The target is a PqqD family protein from Alteromonadaceae.

Target sequence: MTAYKLKEDVLAQKVVDEMVILEPENGEYFTVNGVGTEMISLLEEGKDEDYVVSAMVSRFDVSEDEVRKDYAELVASLLEQGLIEKA

Starting minibinder: SLADIPVEVEIIRAPKGRGYALVKVFVPPEYTEIAGEVLAAEARMLEEEFRREGASEDDMLKLRAVRLAAEAAMKLVREYLIRLGLIKPNQ

Structure prediction before any mutation:
């Protein structure tokens, strides 16, 4: 499975249980709620998709299919916005 | 004021029940340093007003994103400048 990480030149700040990510070359800020922040935190720890899905199912009382779809969608969005890259 | 700063907001994903949310906020670079504190304060005031008046969930999400981005802006920009070696961490 492919691992991802935030690109070295982006910056992130947690605000309580949410996150703000700055892409400094374009002046673009991205805000992420608690659910998304947890998924990104696990991604940053080097966890793969299967681990992330399992952890989210256990913490947030959601179906595996729903989480897997959401995580794949989030990763695709973060790649499209230039915020993450393959590790 | 908030009306004078051309902030752009795009909801990439709104939360569907308990799902994730991702919102993009563009703050023009010339407004980042001064506008961050003013923008955050005005967004907080509008957030409370919109909540009392029953604003849509999308409007509330956008306004929260602006506030969070504005509150984080000074810290994130400072961290960026430190990474570039333009300022020192303890200044």
């Amino acid at each position: 499975m492919t691992a991802y990480k935030l690109k070295e030149d982006v910056l992130a700040q947690k605000v309580v249980d949410e996150m703000v990510i700055l892409e400094p070359e374009n002046g673009e800020y991205f805000t992420v709620n608690g659910v998304g922040t947890e998924m990104i935190s696990l991604l940053e720890e080097g966890k793969d998709e299967d681990y992330v899905v399992s952890a989210m199912v256990s913490r947030f009382d959601v179906s595996e299919d729903e989480v897997r779809k959401d995580y794949a969608e989030l990763v695709a969005s973060l790649l499209e916005q230039g915020l993450i890259e393959k590790a | 004021s908030l009306a004078d700063i051309p902030v752009e907001v795009e909801i990439i994903r709104a939360p569907k029940g308990r799902g994730y949310a991702l919102v993009k906020v563009f703050v023009p670079p010339e407004y980042t340093e001064i506008a961050g504190e003013v923008l955050a304060a005005e967004a907080r005031m509008l957030e409370e007003e919109f909540r009392r008046e029953g604003a849509s969930e999308d409007d509330m999400l956008k306004l929260r994103a602006v506030r969070l981005a504005a509150e984080a802006a000074m810290k994130l920009v400072r961290e960026y400048l430190i990474r570039l070696g333009l300022i020192k961490p303890n200044q």

All structures and binding outcomes described here come from computational prediction, and none has been measured.

The first mutant carries Arg18→Ser in a binder loop and is predicted to be neutral. The arginine forms a salt bridge with the target's Asp61, hydrogen bonds to that residue's backbone and rests against its neighbour Val62. Serine is short and uncharged, and only grazes the target's Val35 and Val62. Binder Lys75 also loses contact with target Gln13. The salt bridge therefore seems to contribute little, as is common for charge pairs that compete with water. The starting design remains the template, the sequence on which each new mutant is built and against which it is judged.

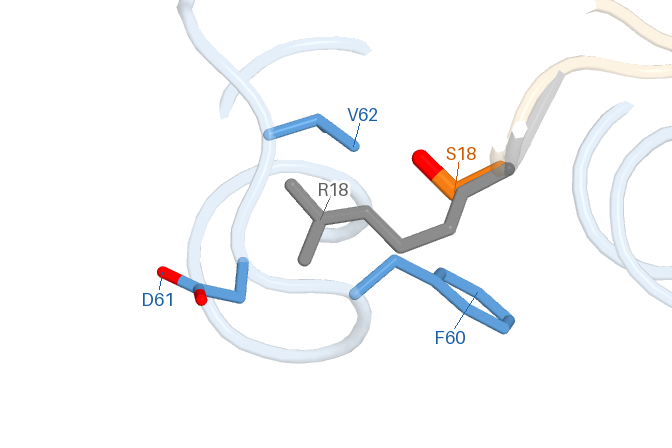
Binder Arg18→Ser beside target Phe60, Asp61 and Val62, with the old side chain in gray, the new one in orange and the target's residues in blue. Dashes in these pictures mark polar contacts in a single prediction; the text goes by what most predictions agree on, which may be fewer bonds.

Ile12→Pro, in the binder's first strand, is predicted to be severely damaging. Isoleucine lies against the target's Phe30 and Gln81, whereas proline keeps no lasting contact, and the hydrogen bond from binder Tyr20 to target Glu73 disappears too. Proline has no backbone NH and fits poorly in most strand positions, so the cost may come from a distorted strand as well as from the missing hydrophobic packing. Ile12 stays.

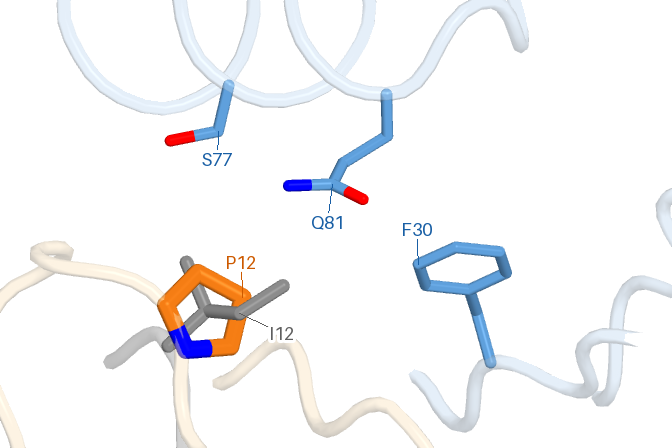
Binder Ile12→Pro, shown with target Phe30, Ser77 and Gln81.

With Tyr20→Trp, the binder is predicted to bind about as tightly as the template. This loop tyrosine nestles among the target's Val35, Met39, Asp70 and Leu74, hydrogen bonding to Glu73 and the Leu74 backbone. Tryptophan covers much of the same target patch, giving up Met39, adding packing against Glu73 and Ser77, and hydrogen bonding to the Asp70 backbone instead. Meanwhile, binder Ile12 and Lys24 lose their links to target Phe30 and Gln81, respectively. The site appears to accept either aromatic donor, and the tyrosine is retained.

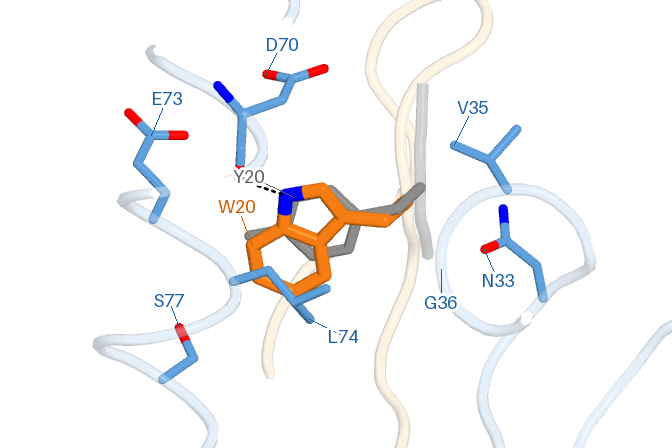
Binder Tyr20→Trp among target Val35, Asp70, Glu73, Leu74 and Ser77.

Leu68→Phe, on the binder's second helix, is expected to hurt. Leucine makes a nonpolar contact with the target's Val15, while the phenylalanine ring settles against the target's Glu18 instead. A plausible reading is that the larger, flatter side chain cannot fit where leucine does and trades a hydrophobic partner for a charged one. The substitution is dropped.

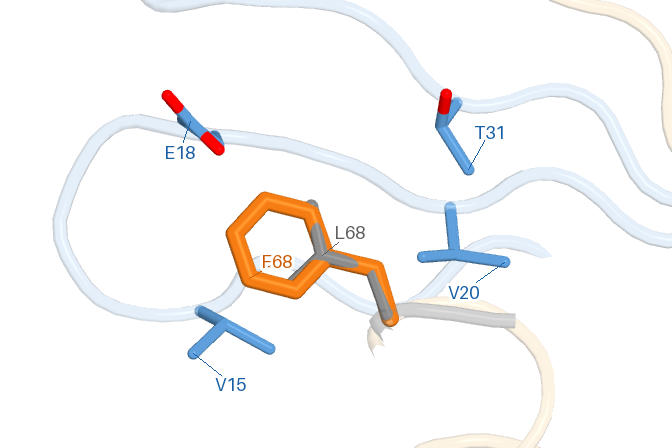
Binder Leu68→Phe near target Val15, Glu18, Val20 and Thr31.

The predicted effect of Ala21→His is negative. Ala21 sits just before the binder's second strand, where it touches the target's Asn33 and hydrogen bonds to it through the main chain. Histidine adds contact with target Val32 and still bonds to Asn33, but the direct backbone-to-backbone hydrogen bond is gone. Making room for the ring probably disturbs the close approach of the two main chains, so alanine remains in the template.

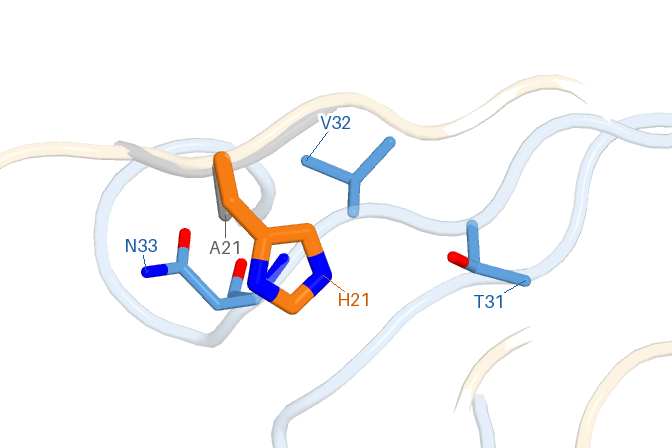
Binder Ala21→His alongside target Thr31, Val32 and Asn33.

Arg18→Trp is predicted to be tolerated, with no net gain. The binder gives up its polar bonds to target Asp61, and the indole spreads across the target's Val35, Met56, Phe60, Val62, Glu66, Val67 and Asp70. Nearby, binder Tyr20 leaves target Val35 and Met39 while picking up hydrogen bonds with Asp70, Glu73 and Ser77, and binder Ile12 comes off target Phe30. The new packing may simply be offset by what its neighbours lose. Arginine, serine and tryptophan all fare alike here, and the template is unchanged.

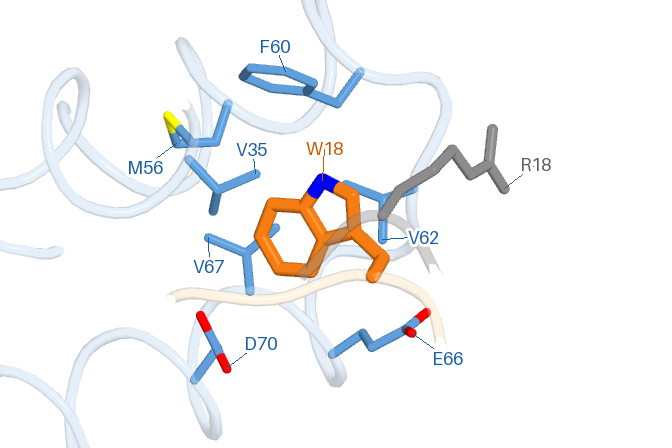
Binder Arg18→Trp with target Val35, Met56, Phe60, Val62, Glu66, Val67 and Asp70.

The Val23→Tyr mutant is predicted to bind more weakly. Position 23 is in the binder's second strand, and its backbone pairs with that of target Thr31 whichever side chain is present. The losses lie elsewhere: binder Ala65 separates from Thr31, and binder Tyr20 from target Met39. This suggests that the bulky ring crowds its surroundings and nudges the helix and loop out of place. The compact valine is kept.

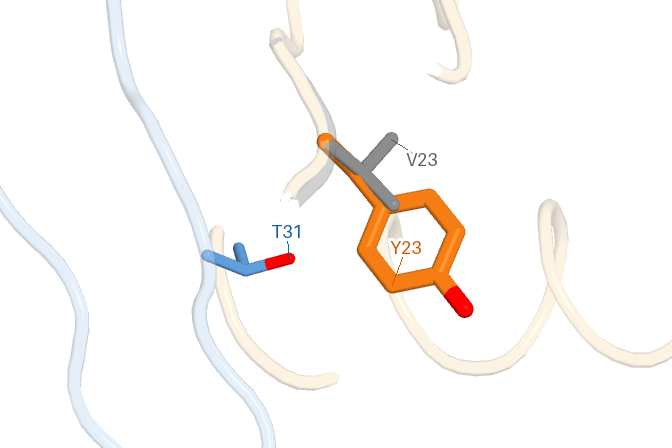
Binder Val23→Tyr next to target Thr31.

Further along that strand, Phe26→Ala is expected to make little difference. The phenylalanine leans only on the target's Gly27, which alanine just brushes, and binder Lys75 loses its contact with target Gln13. Since a whole aromatic ring can go at no evident cost, it probably does little for the interface. The mutant offers no advantage either and is not carried forward.

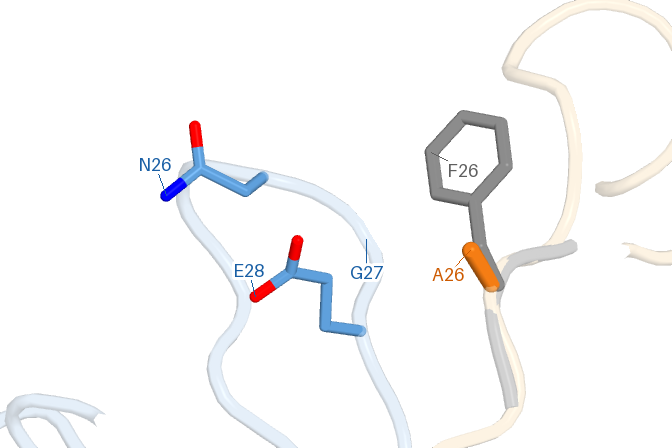
Binder Phe26→Ala beside target Asn26, Gly27 and Glu28.

Glu79→Phe, in the binder's second helix, is predicted to be deleterious. Glutamate rests against the target's Leu11, presumably through the nonpolar part of its side chain. Phenylalanine might look like a better partner for a leucine, yet it finds no stable contact, and binder Leu76, a helical turn away, loses its hold on target Ala12, Gln13 and Val20. The likely problem is that this stretch of helix no longer seats as well. Glu79 stays.

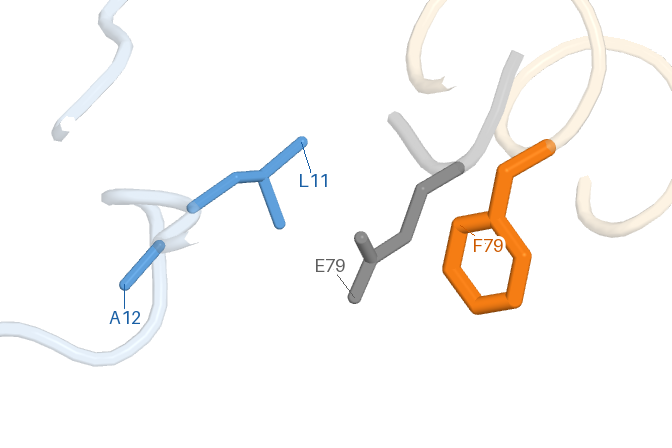
Binder Glu79→Phe, shown with target Leu11 and Ala12.

Met74→Pro, in the same helix, is predicted to be beneficial. Neither residue makes sustained contact with the target, and no interactions are gained or lost elsewhere, so the contacts do not explain the result. Proline tends to bend or break a helix and might alter how this one lies, but that is speculation. This mutant becomes the template.

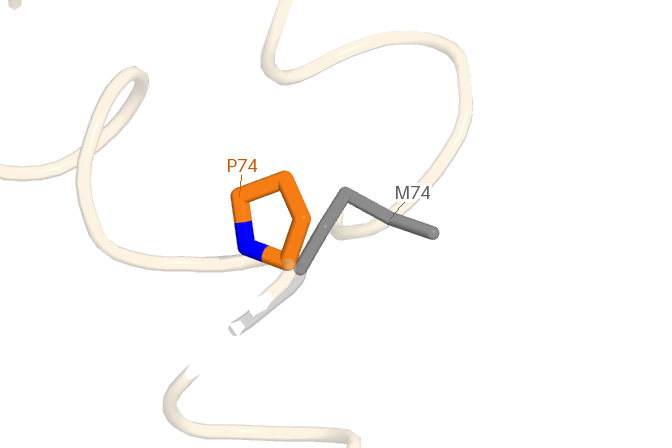
Binder Met74→Pro, with no target residue near enough to be drawn.

On the Pro74 template, Arg13→Lys has a neutral predicted effect. From the binder's first strand, either side chain forms salt bridges with the target's Asp70 and Glu73, although binder Arg18 loses its hydrogen bond to the target's Asp61 backbone in the mutant. A long, positively charged side chain of either kind seems to satisfy this acidic pair. The template keeps arginine.

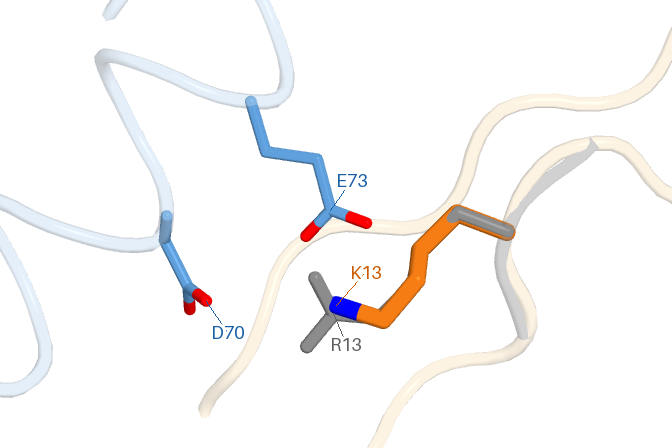
Binder Arg13→Lys facing target Asp70 and Glu73.

Glu49→Arg, in the binder's first helix, is predicted to be strongly advantageous. Position 49 does not engage the target before or after, but the interface shifts elsewhere. Binder Val27 gains a backbone-to-backbone hydrogen bond with target Gly27, the backbone of binder Val23 adds a bond to target Thr31, and binder Pro29 meets target Asn26. In exchange, binder Phe26 leaves Gly27, and binder Ala73 and Leu76 leave target Tyr29. The charge reversal may act indirectly, through the binder's fold or overall charge, to favor a pose with longer strand pairing. Arg49 joins Pro74 in the template.

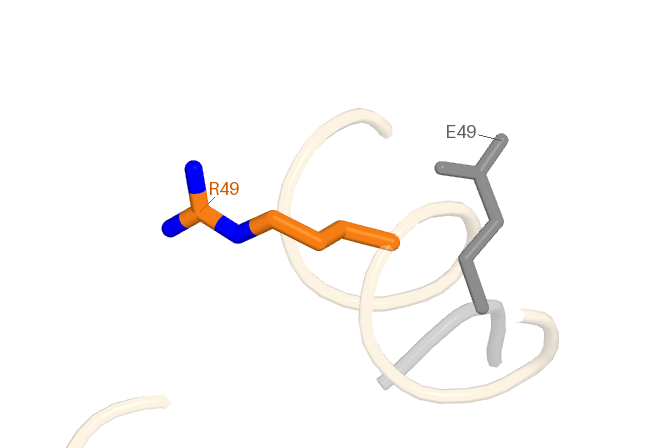
Binder Glu49→Arg, with the old binder superimposed on the new pose and no target residue close enough to show.

Ala65→Gln is expected neither to help nor to hurt. Alanine, on the binder's second helix, touches the target's Thr31. Glutamine preserves that contact and adds hydrogen bonds to the threonine's side chain and backbone, while binder Ala69 slips off target Tyr29. The new bonds may only repay the lost packing and the cost of stripping water from an amide. The substitution is not adopted.

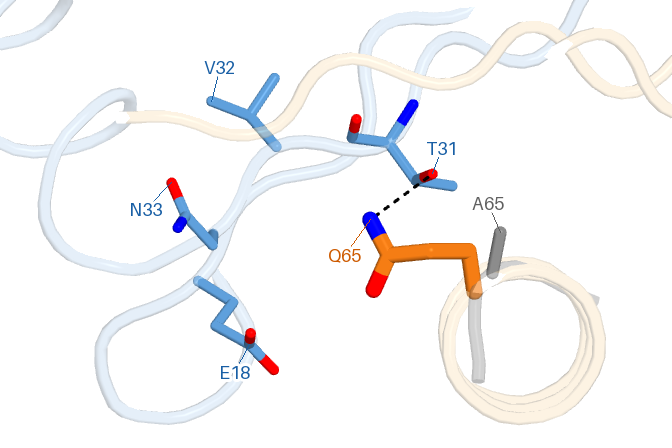
Binder Ala65→Gln near target Glu18, Thr31, Val32 and Asn33.

Back in the binder's loop, Ala21→Thr is predicted to be neutral. Threonine still lies against target Asn33 and hydrogen bonds with it, and binder Tyr20 gains a bond to the backbone of target Leu74. Like histidine, threonine lacks alanine's backbone-to-backbone bond with Asn33, so losing that bond is unlikely to be the whole reason for histidine's result. Size may matter more, though the two were tried on different templates. Alanine is retained.

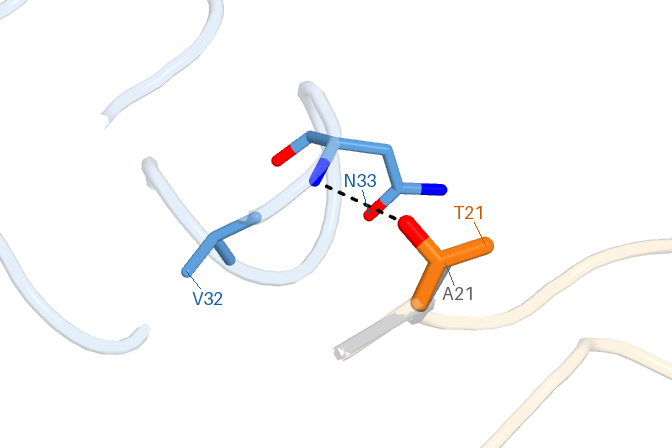
Binder Ala21→Thr alongside target Val32 and Asn33.

Tyr80→Asn, toward the end of the binder's second helix, leaves predicted binding about where it was. The smaller residue still reaches the target's Leu11 and Pro24. Binder Ala73 regains contact with target Tyr29, while binder Val23 loses its added hydrogen bond to target Thr31 and binder Arg83 its bond to the target's Glu8 backbone. An aromatic ring appears dispensable here, but with nothing gained, the template stays as it is.

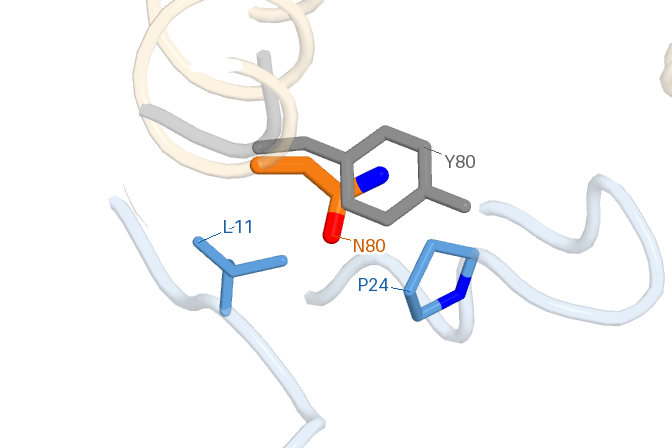
Binder Tyr80→Asn with target Leu11 and Pro24.

Thr32→Tyr, in the loop after the binder's second strand, is predicted to be tolerated without benefit. Threonine only skims the target's Pro24, and tyrosine makes no consistent contact at all. Binder Pro29 and Ala73 pick up target Gly27 and Tyr29, respectively, while binder Lys24 loses its hydrogen bond to target Gln81. The position seems peripheral, and the substitution is left out.

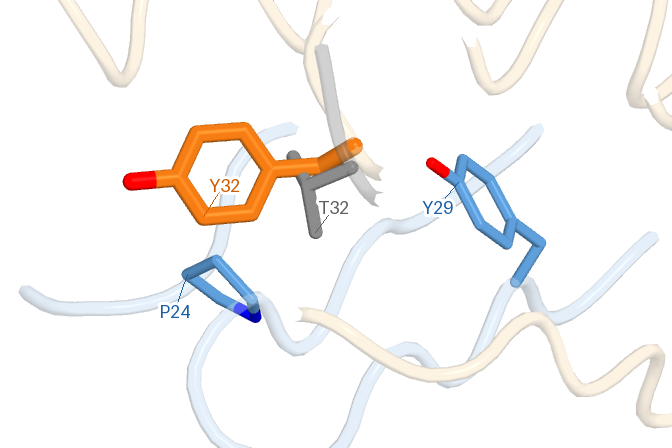
Binder Thr32→Tyr near target Pro24 and Tyr29.

The best design overall is Glu49→Arg + Met74→Pro. It is predicted to bind far more tightly than the starting minibinder, and its interface is modelled with confidence.

Final sequence: SLADIPVEVEIIRAPKGRGYALVKVFVPPEYTEIAGEVLAAEARMLEERFRREGASEDDMLKLRAVRLAAEAAPKLVREYLIRLGLIKPNQ

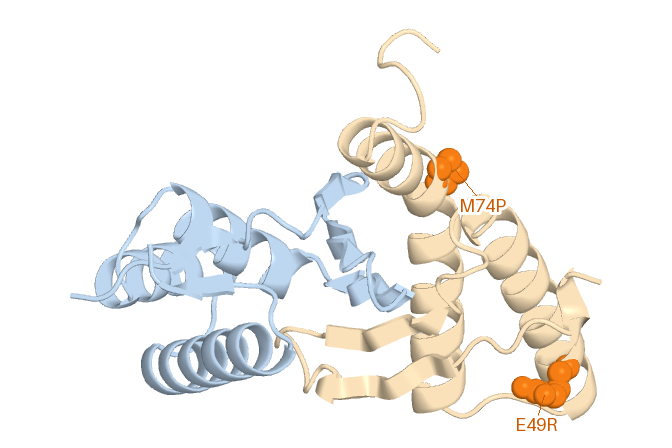
The final complex, with the target in pale blue, the binder in pale orange and the substituted binder side chains, Arg49 and Pro74, as orange spheres.

For this target, the predictions favor a binder that pairs its backbone with the target's Gly27 to Asn33 stretch, here through binder positions 21, 23, 25 and 27. Compact side chains suit the start of that segment: alanine or threonine at 21, and valine at 23. Beside it, the favored arrangement has hydrophobic binder Ile12 against target Phe30, arginine or lysine at binder position 13 facing target Asp70 and Glu73, and tyrosine or tryptophan at binder position 20 near target Val35 and Leu74. The binder's second helix supplies aliphatic packing, with Leu68, Ala72 and Leu76 covering the target's Leu11, Val15, Val20 and Leu22 between them.

The models disfavor proline at binder position 12 and the bulky rings tried at 21, 23, 68 and 79. They are largely indifferent to the substitutions tried at 18, 26, 32, 65 and 80, even those that add contacts. Both predicted gains come from residues with no direct hold on the target, so the favored approach is to preserve the strand pairing and snug helix packing, keep Arg49 and Pro74, and explore other positions behind the binding surface.